# Side-chain edits to a nanobody against a Psychrosphaera DUF2846 protein

## The covered surface

The nanobody covered a patch near the C-terminal end of a DUF2846 domain-containing protein from Psychrosphaera, where a largely hydrophobic strand lay among polar and charged residues. All structures and effects on binding described here were computed, and none was tested experimentally.

Target sequence: MKFLKPILLTLSLGLVTACGTVINTTSQAEEAAYLVVKGNLVNKTYSINKNAPVAFPESEMNVVRVQVPLGNVLFKVYEADKVILNRTLFLSNKDNREISLP

Starting nanobody: QVQLQESGGGSVQPGGSLTLSCAASGYTFSKYYMGWFRQAPGKENEGVAAISPRGGRPTYADSVKGRFTISRDNAKDTVYLRMNSLKPEDTAIYYCASNKYSLSDPYSITYWGQGTQVTVSS

Backbone model:
Amino acid sequence: MKFLKPILLTLSLGLVTACGTVINTTSQAEEAAYLVVKGNLVNKTYSINKNAPVAFPESEMNVVRVQVPLGNVLFKVYEADKVILNRTLFLSNKDNREISLP
Amino acid sequence: QVQLQESGGGSVQPGGSLTLSCAASGYTFSKYYMGWFRQAPGKENEGVAAISPRGGRPTYADSVKGRFTISRDNAKDTVYLRMNSLKPEDTAIYYCASNKYSLSDPYSITYWGQGTQVTVSS
């Protein structure tokens, strides 16, 4: 009798504290893939699926890693409103697909 | 030498079910990614489902999540696509696909089946 209730409370708190672990393991699942975009990024934008084009992140080596959703992904790159790259991909969790700009 | 043979296609009414099979031969099936792609008339080829060699968490197109299930049987060198709650927009030729490292880029996939037609019509 002595240890059942305190032990259960400790185990429950441990599980609840590790429940931030459940949140962490959910975020750790990284339900995402990545495109590794190589090339001259100056004055270029990209779009993912139906989203509006956005600028590439700043890069020191003409390489950026862009997080993308899983499944079918339409990736476009624009320069002066002209589409310069148009790729349809099927990405799995934790994929890192290299894409070279023209 | 490597062959992927699809079967199980056909016609079904909306809400119906089909199970596609793809029997593989000529290579070490258990070391390859397996998946299904489809092409509807006038549409680009799109990914449907993919499964790793060891059967980890599968990937699905958003349009089929909760309705389709990919599975593999490495003892039978076969991958399956169980399709439930079929809709007219699922009408397409379904292709089995196999690649060593991923199915992320259809143009880099090494092995394709010949396709099987799935038709969903009211």

Both chains were numbered sequentially, without an antibody numbering scheme. From the nanobody framework, F37 packed against target F90, while E44 and the G47 backbone hydrogen-bonded to target T88 and N72, respectively. In CDR2, A50 and T59 also met F90, T59 hydrogen-bonded to target S92, and R57 formed a salt bridge with target E31. In CDR3, S104 made a backbone-to-backbone hydrogen bond with F90, and D105 rested on target L89 and paired with target R87 and R97.

Each variant carried two nanobody edits and was compared with the working design, the best obtained up to that point.

## CDR3 along the target strand

With L103F and S104T introduced into the starting design, predicted affinity fell sharply. L103 had only grazed target F90, beside the backbone bond made by S104. Added bulk may have disturbed this pairing, but the variant could not be placed reliably on the target, leaving its contacts unknown.

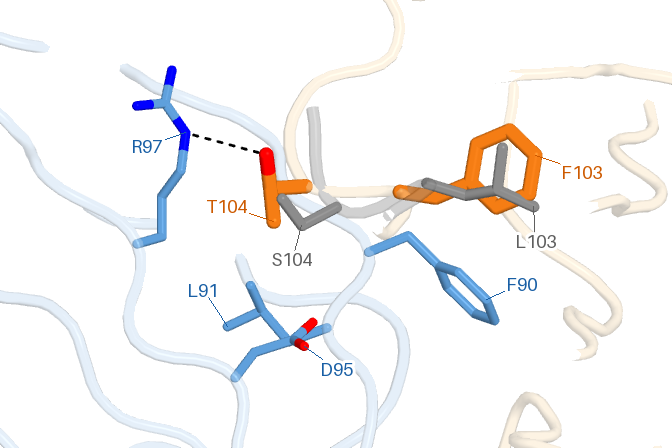
Nanobody edits L103F and S104T near target F90, L91, D95 and R97, with old side chains gray, new ones orange and target residues blue. In every panel, a dashed line is a polar contact in that particular model; a bond that most other predictions lack is treated as absent in the text.

S102R with L103K made the modelled interaction far weaker. The original residues had lightly touched target D95 and F90, respectively. Although arginine could in principle pair with aspartate, no dependable binding position emerged; two long, positive side chains may have suited this stretch poorly.

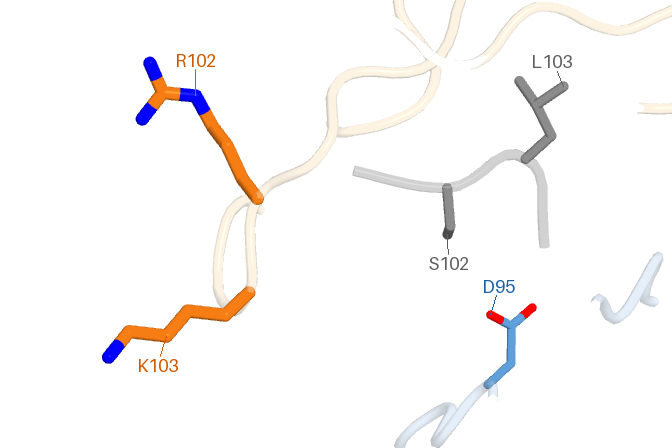
S102R and L103K near target D95, with the variant overlaid on the earlier design's pose.

S104E and P106A were predicted to leave the nanobody a much poorer binder. P106 had made little contact with target T88, but proline can stiffen a loop, and glutamate brought charge to a position pressed against the strand. Either could have mattered, as the resulting complex was too uncertain to interpret.

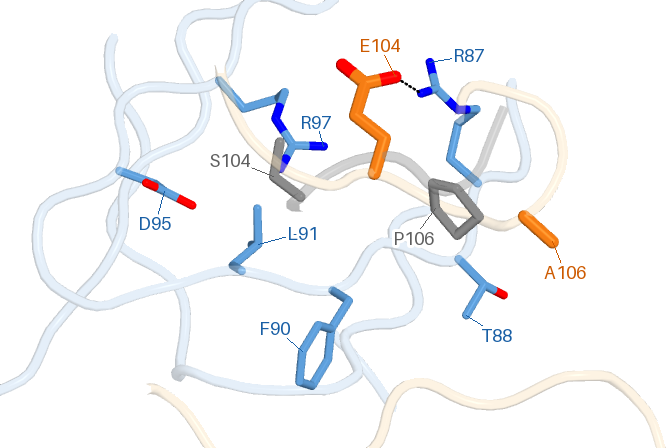
S104E and P106A with target R87, T88, F90, L91, D95 and R97.

## The R97 flank and the F90 face

In the presence of Y101K and S108D, computed binding appeared enhanced. Position 101 had no persistent target contact before or after. S108 had merely brushed target R97, whereas D108 formed a salt bridge with it, and nanobody S102 gained a hydrogen bond to target D95. Charge pairing was a plausible explanation, although the edits were not separated. Both were carried into the working design.

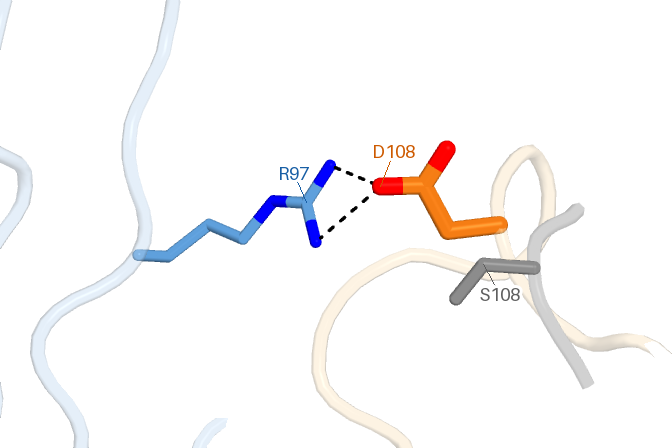
S108D beside target R97.

Adding A50F and P106S was expected to make binding much weaker. A50 had packed directly on target F90, while P106 had skimmed T88 and L89. The model found no convincing arrangement for this variant, perhaps because phenylalanine crowded F90 or because the loop lost proline's rigidity.

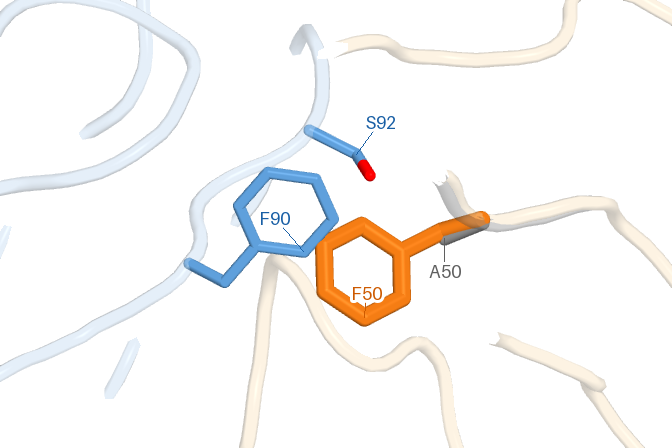
A50F near target F90 and S92, superimposed on the earlier design's pose.

With S104K and D108S introduced, predicted affinity dropped steeply. In the working design both positions met target R97, S104 by packing and D108 through its salt bridge. The edits removed a complementary charge and brought a like charge close, a possible reason why the variant could not be docked with confidence.

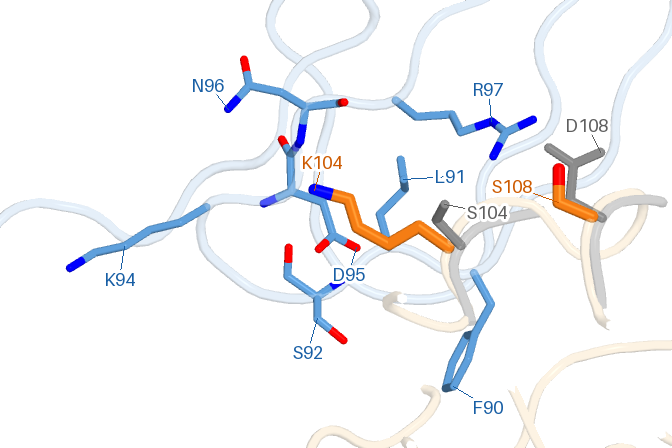
S104K and D108S near target F90, D95 and R97, laid onto the earlier design's pose.

Relative to the working design, T59N and D108S weakened the modelled interaction. N59 preserved threonine's contacts with target F90 and S92 and added a hydrogen bond to the L91 backbone. At 108, however, the salt bridge to target R97 became a hydrogen bond, and nanobody S102 lost its bond to D95. These losses may have outweighed the gain.

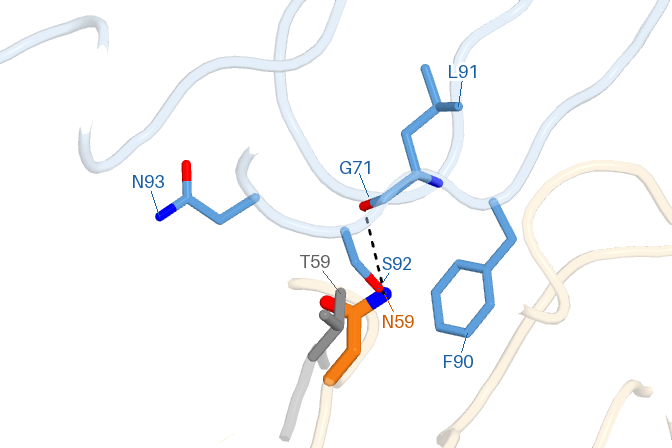
T59N among target G71, F90, L91, S92 and N93.

## CDR3 beside target D95

K31L and S104T were predicted to yield a far poorer binder. Nanobody position 31, in CDR1, made no lasting contact as either residue. T104 retained the backbone bond to target F90 and the packing on R97, while adding contact with L91 and a hydrogen bond to D95. This richer set of contacts did not explain the loss.

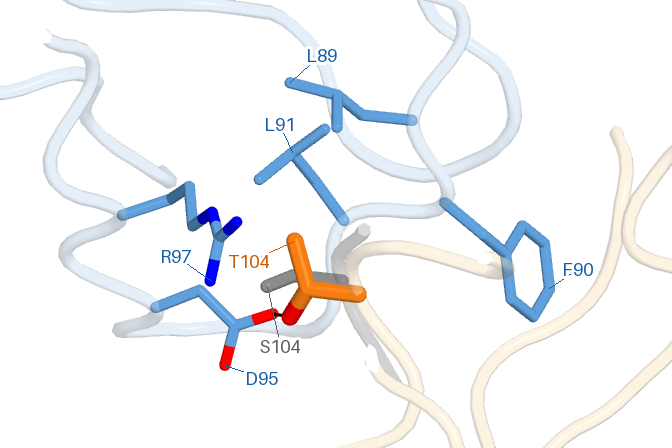
S104T with target L89, F90, L91, D95 and R97.

With A50I and S102Y present, computed binding appeared greatly diminished. I50 still packed on target F90, and Y102 lay against target D95 without serine's hydrogen bond. As with phenylalanine earlier, position 50 may have lacked room for a larger residue, though the tyrosine could also have been responsible.

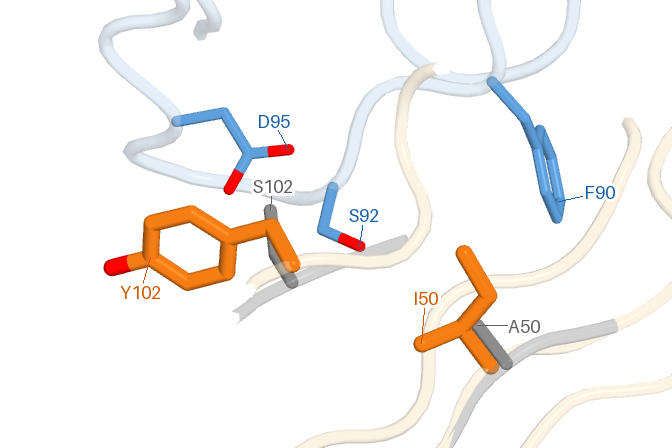
A50I and S102Y near target F90, S92 and D95.

Introducing S104N and D105P was expected to loosen binding considerably. Proline removed the carboxylate that had paired with target R87 and R97, and it constrained the backbone immediately after the residue bonded to F90. Both effects could have contributed, but no trustworthy complex was obtained.

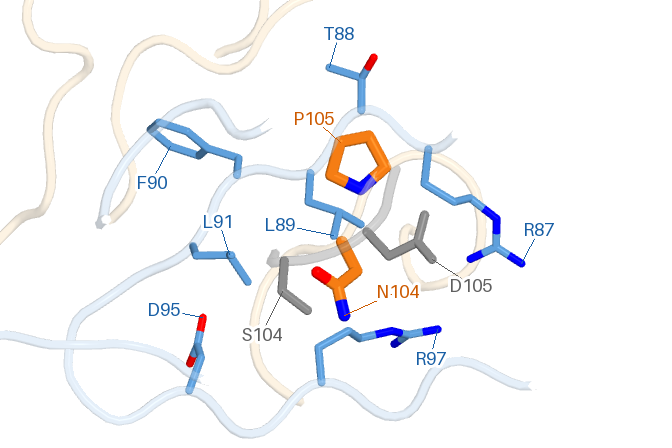
S104N and D105P near target R87, L89, F90 and R97, overlaid on the earlier design's pose.

With S102L and Y107H introduced, predicted affinity held roughly steady, and neither edit was retained. Position 107 stayed without a regular target contact. L102 packed on target D95 in place of hydrogen-bonding to it, while nanobody S104 picked up a bond to D95, possibly compensating. Serine at 102 thus seemed replaceable.

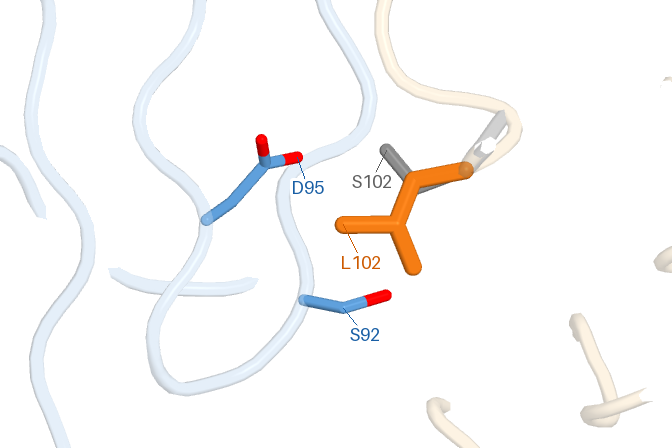
S102L beside target S92 and D95.

N99D and S104I made the modelled interaction stronger. Neither residue at 99 engaged the target consistently. I104 kept the backbone bond to target F90 and extended its packing from R97 alone to L89, L91 and D95, although nanobody D105 gave up its R87 salt bridge and its packing on R97. Hydrophobic contact with the two leucines plausibly helped, but an indirect effect of D99 could not be excluded. Both edits joined the working design.

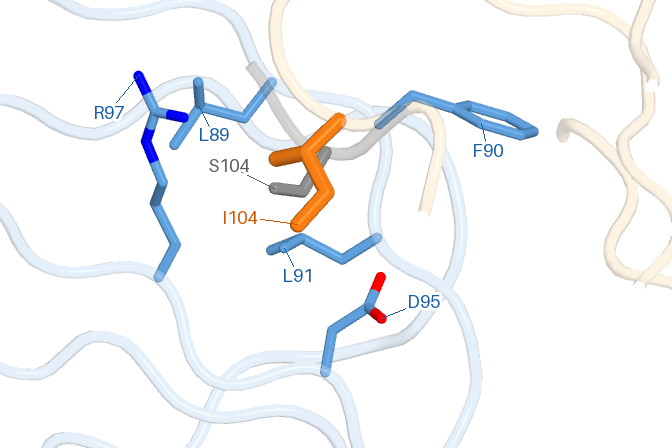
S104I among target L89, F90, L91, D95 and R97.

## CDR2 and the charged rim

Against this working design, T59I and I104V were predicted to produce a much poorer binder. I59 still packed on target F90 and S92 but lacked the hydroxyl that had bonded to S92. The shorter V104 no longer reached target D95. Nanobody D105 regained its salt bridge to R87, which apparently did not offset these changes.

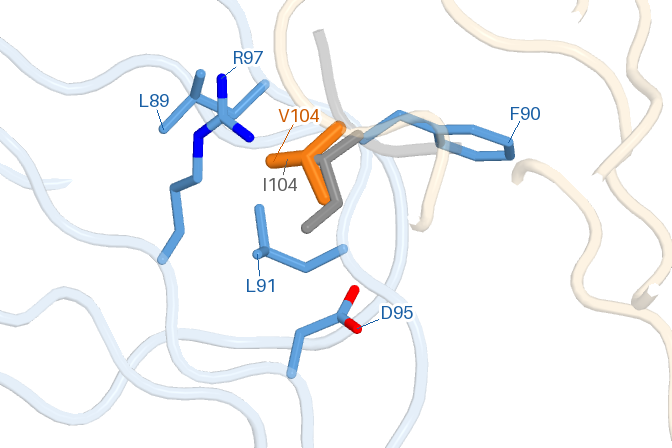
I104V with target L89, F90, L91, D95 and R97.

In the presence of R57S and D108N, computed binding appeared severely reduced. S57 lost arginine's salt bridge to target E31, and N108 made only glancing contact with target R97. Since asparagine resembles aspartate in size, charge seemed to matter at 108, but the cost could not be divided between the two broken pairs.

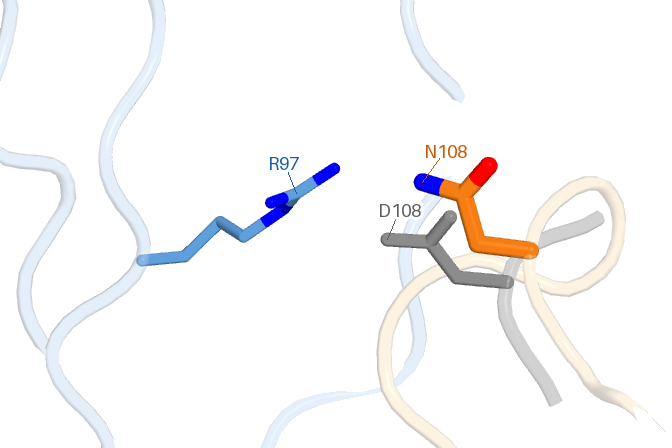
D108N beside target R97.

Adding I104L and D105Y was expected to weaken binding greatly. Leucine changed the branching of a side chain that had fitted among target L89, L91, D95 and R97, and tyrosine replaced an acidic partner of R97 with a bulky ring. The variant's position on the target remained unresolved, so neither explanation could be checked.

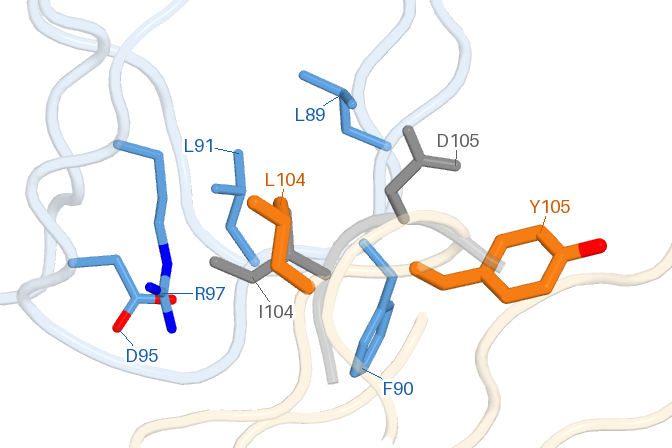
I104L and D105Y near target L89, F90, L91, D95 and R97.

With T59V and D108R introduced, predicted affinity fell markedly. Valine could not supply threonine's hydrogen bond to target S92, and arginine put a positive charge where aspartate had paired with target R97. Repulsion was plausible, though the model offered no reliable complex in which to see it.

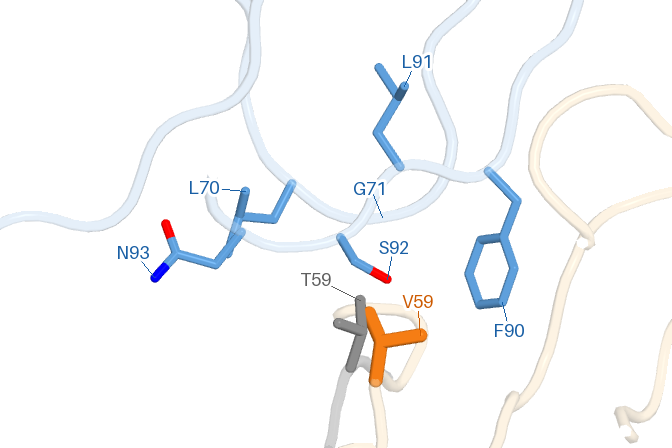
T59V near target G71, F90, L91, S92 and N93.

## The interface as a whole

The best design carried N99D, Y101K, S104I and S108D. Its interface was modelled with confidence, and it was predicted to bind far better than the starting nanobody.

Final nanobody: QVQLQESGGGSVQPGGSLTLSCAASGYTFSKYYMGWFRQAPGKENEGVAAISPRGGRPTYADSVKGRFTISRDNAKDTVYLRMNSLKPEDTAIYYCASDKKSLIDPYDITYWGQGTQVTVSS

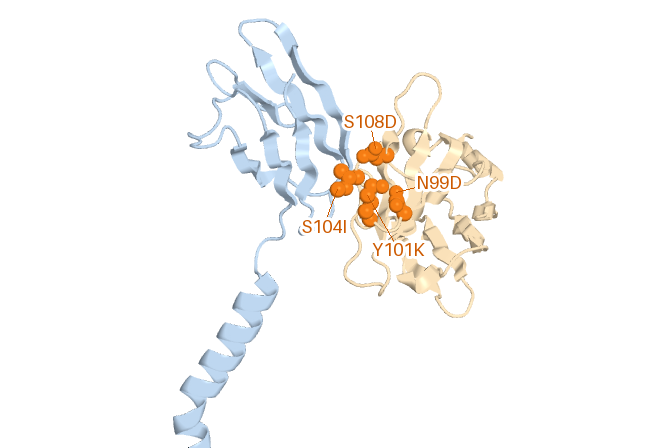
The final complex, with the target pale blue, the nanobody pale orange and side chains differing from the start shown as orange spheres.

Because edits came in pairs, preferences at single positions remained inferences. The predictions favored enclosing target F90 with nanobody F37, a small residue at 50 and a threonine at 59 that also bonded to target S92. At 104 they favored isoleucine, packed against target L89 and L91 with its backbone bonded to F90; no variant with another replacement there did well, even with valine or leucine. Around this center they favored complementary charges: nanobody R57 opposite target E31, and D105 and D108 opposite target R97. The framework bonds to target T88 and N72 persisted but were never probed, while position 102 tolerated serine or leucine.

The changes to avoid, according to the predictions, were bulk at 50, a purely hydrophobic residue at 59, charge at 104, replacement of L103 or P106, and loss or reversal of the charges facing target E31 and R97.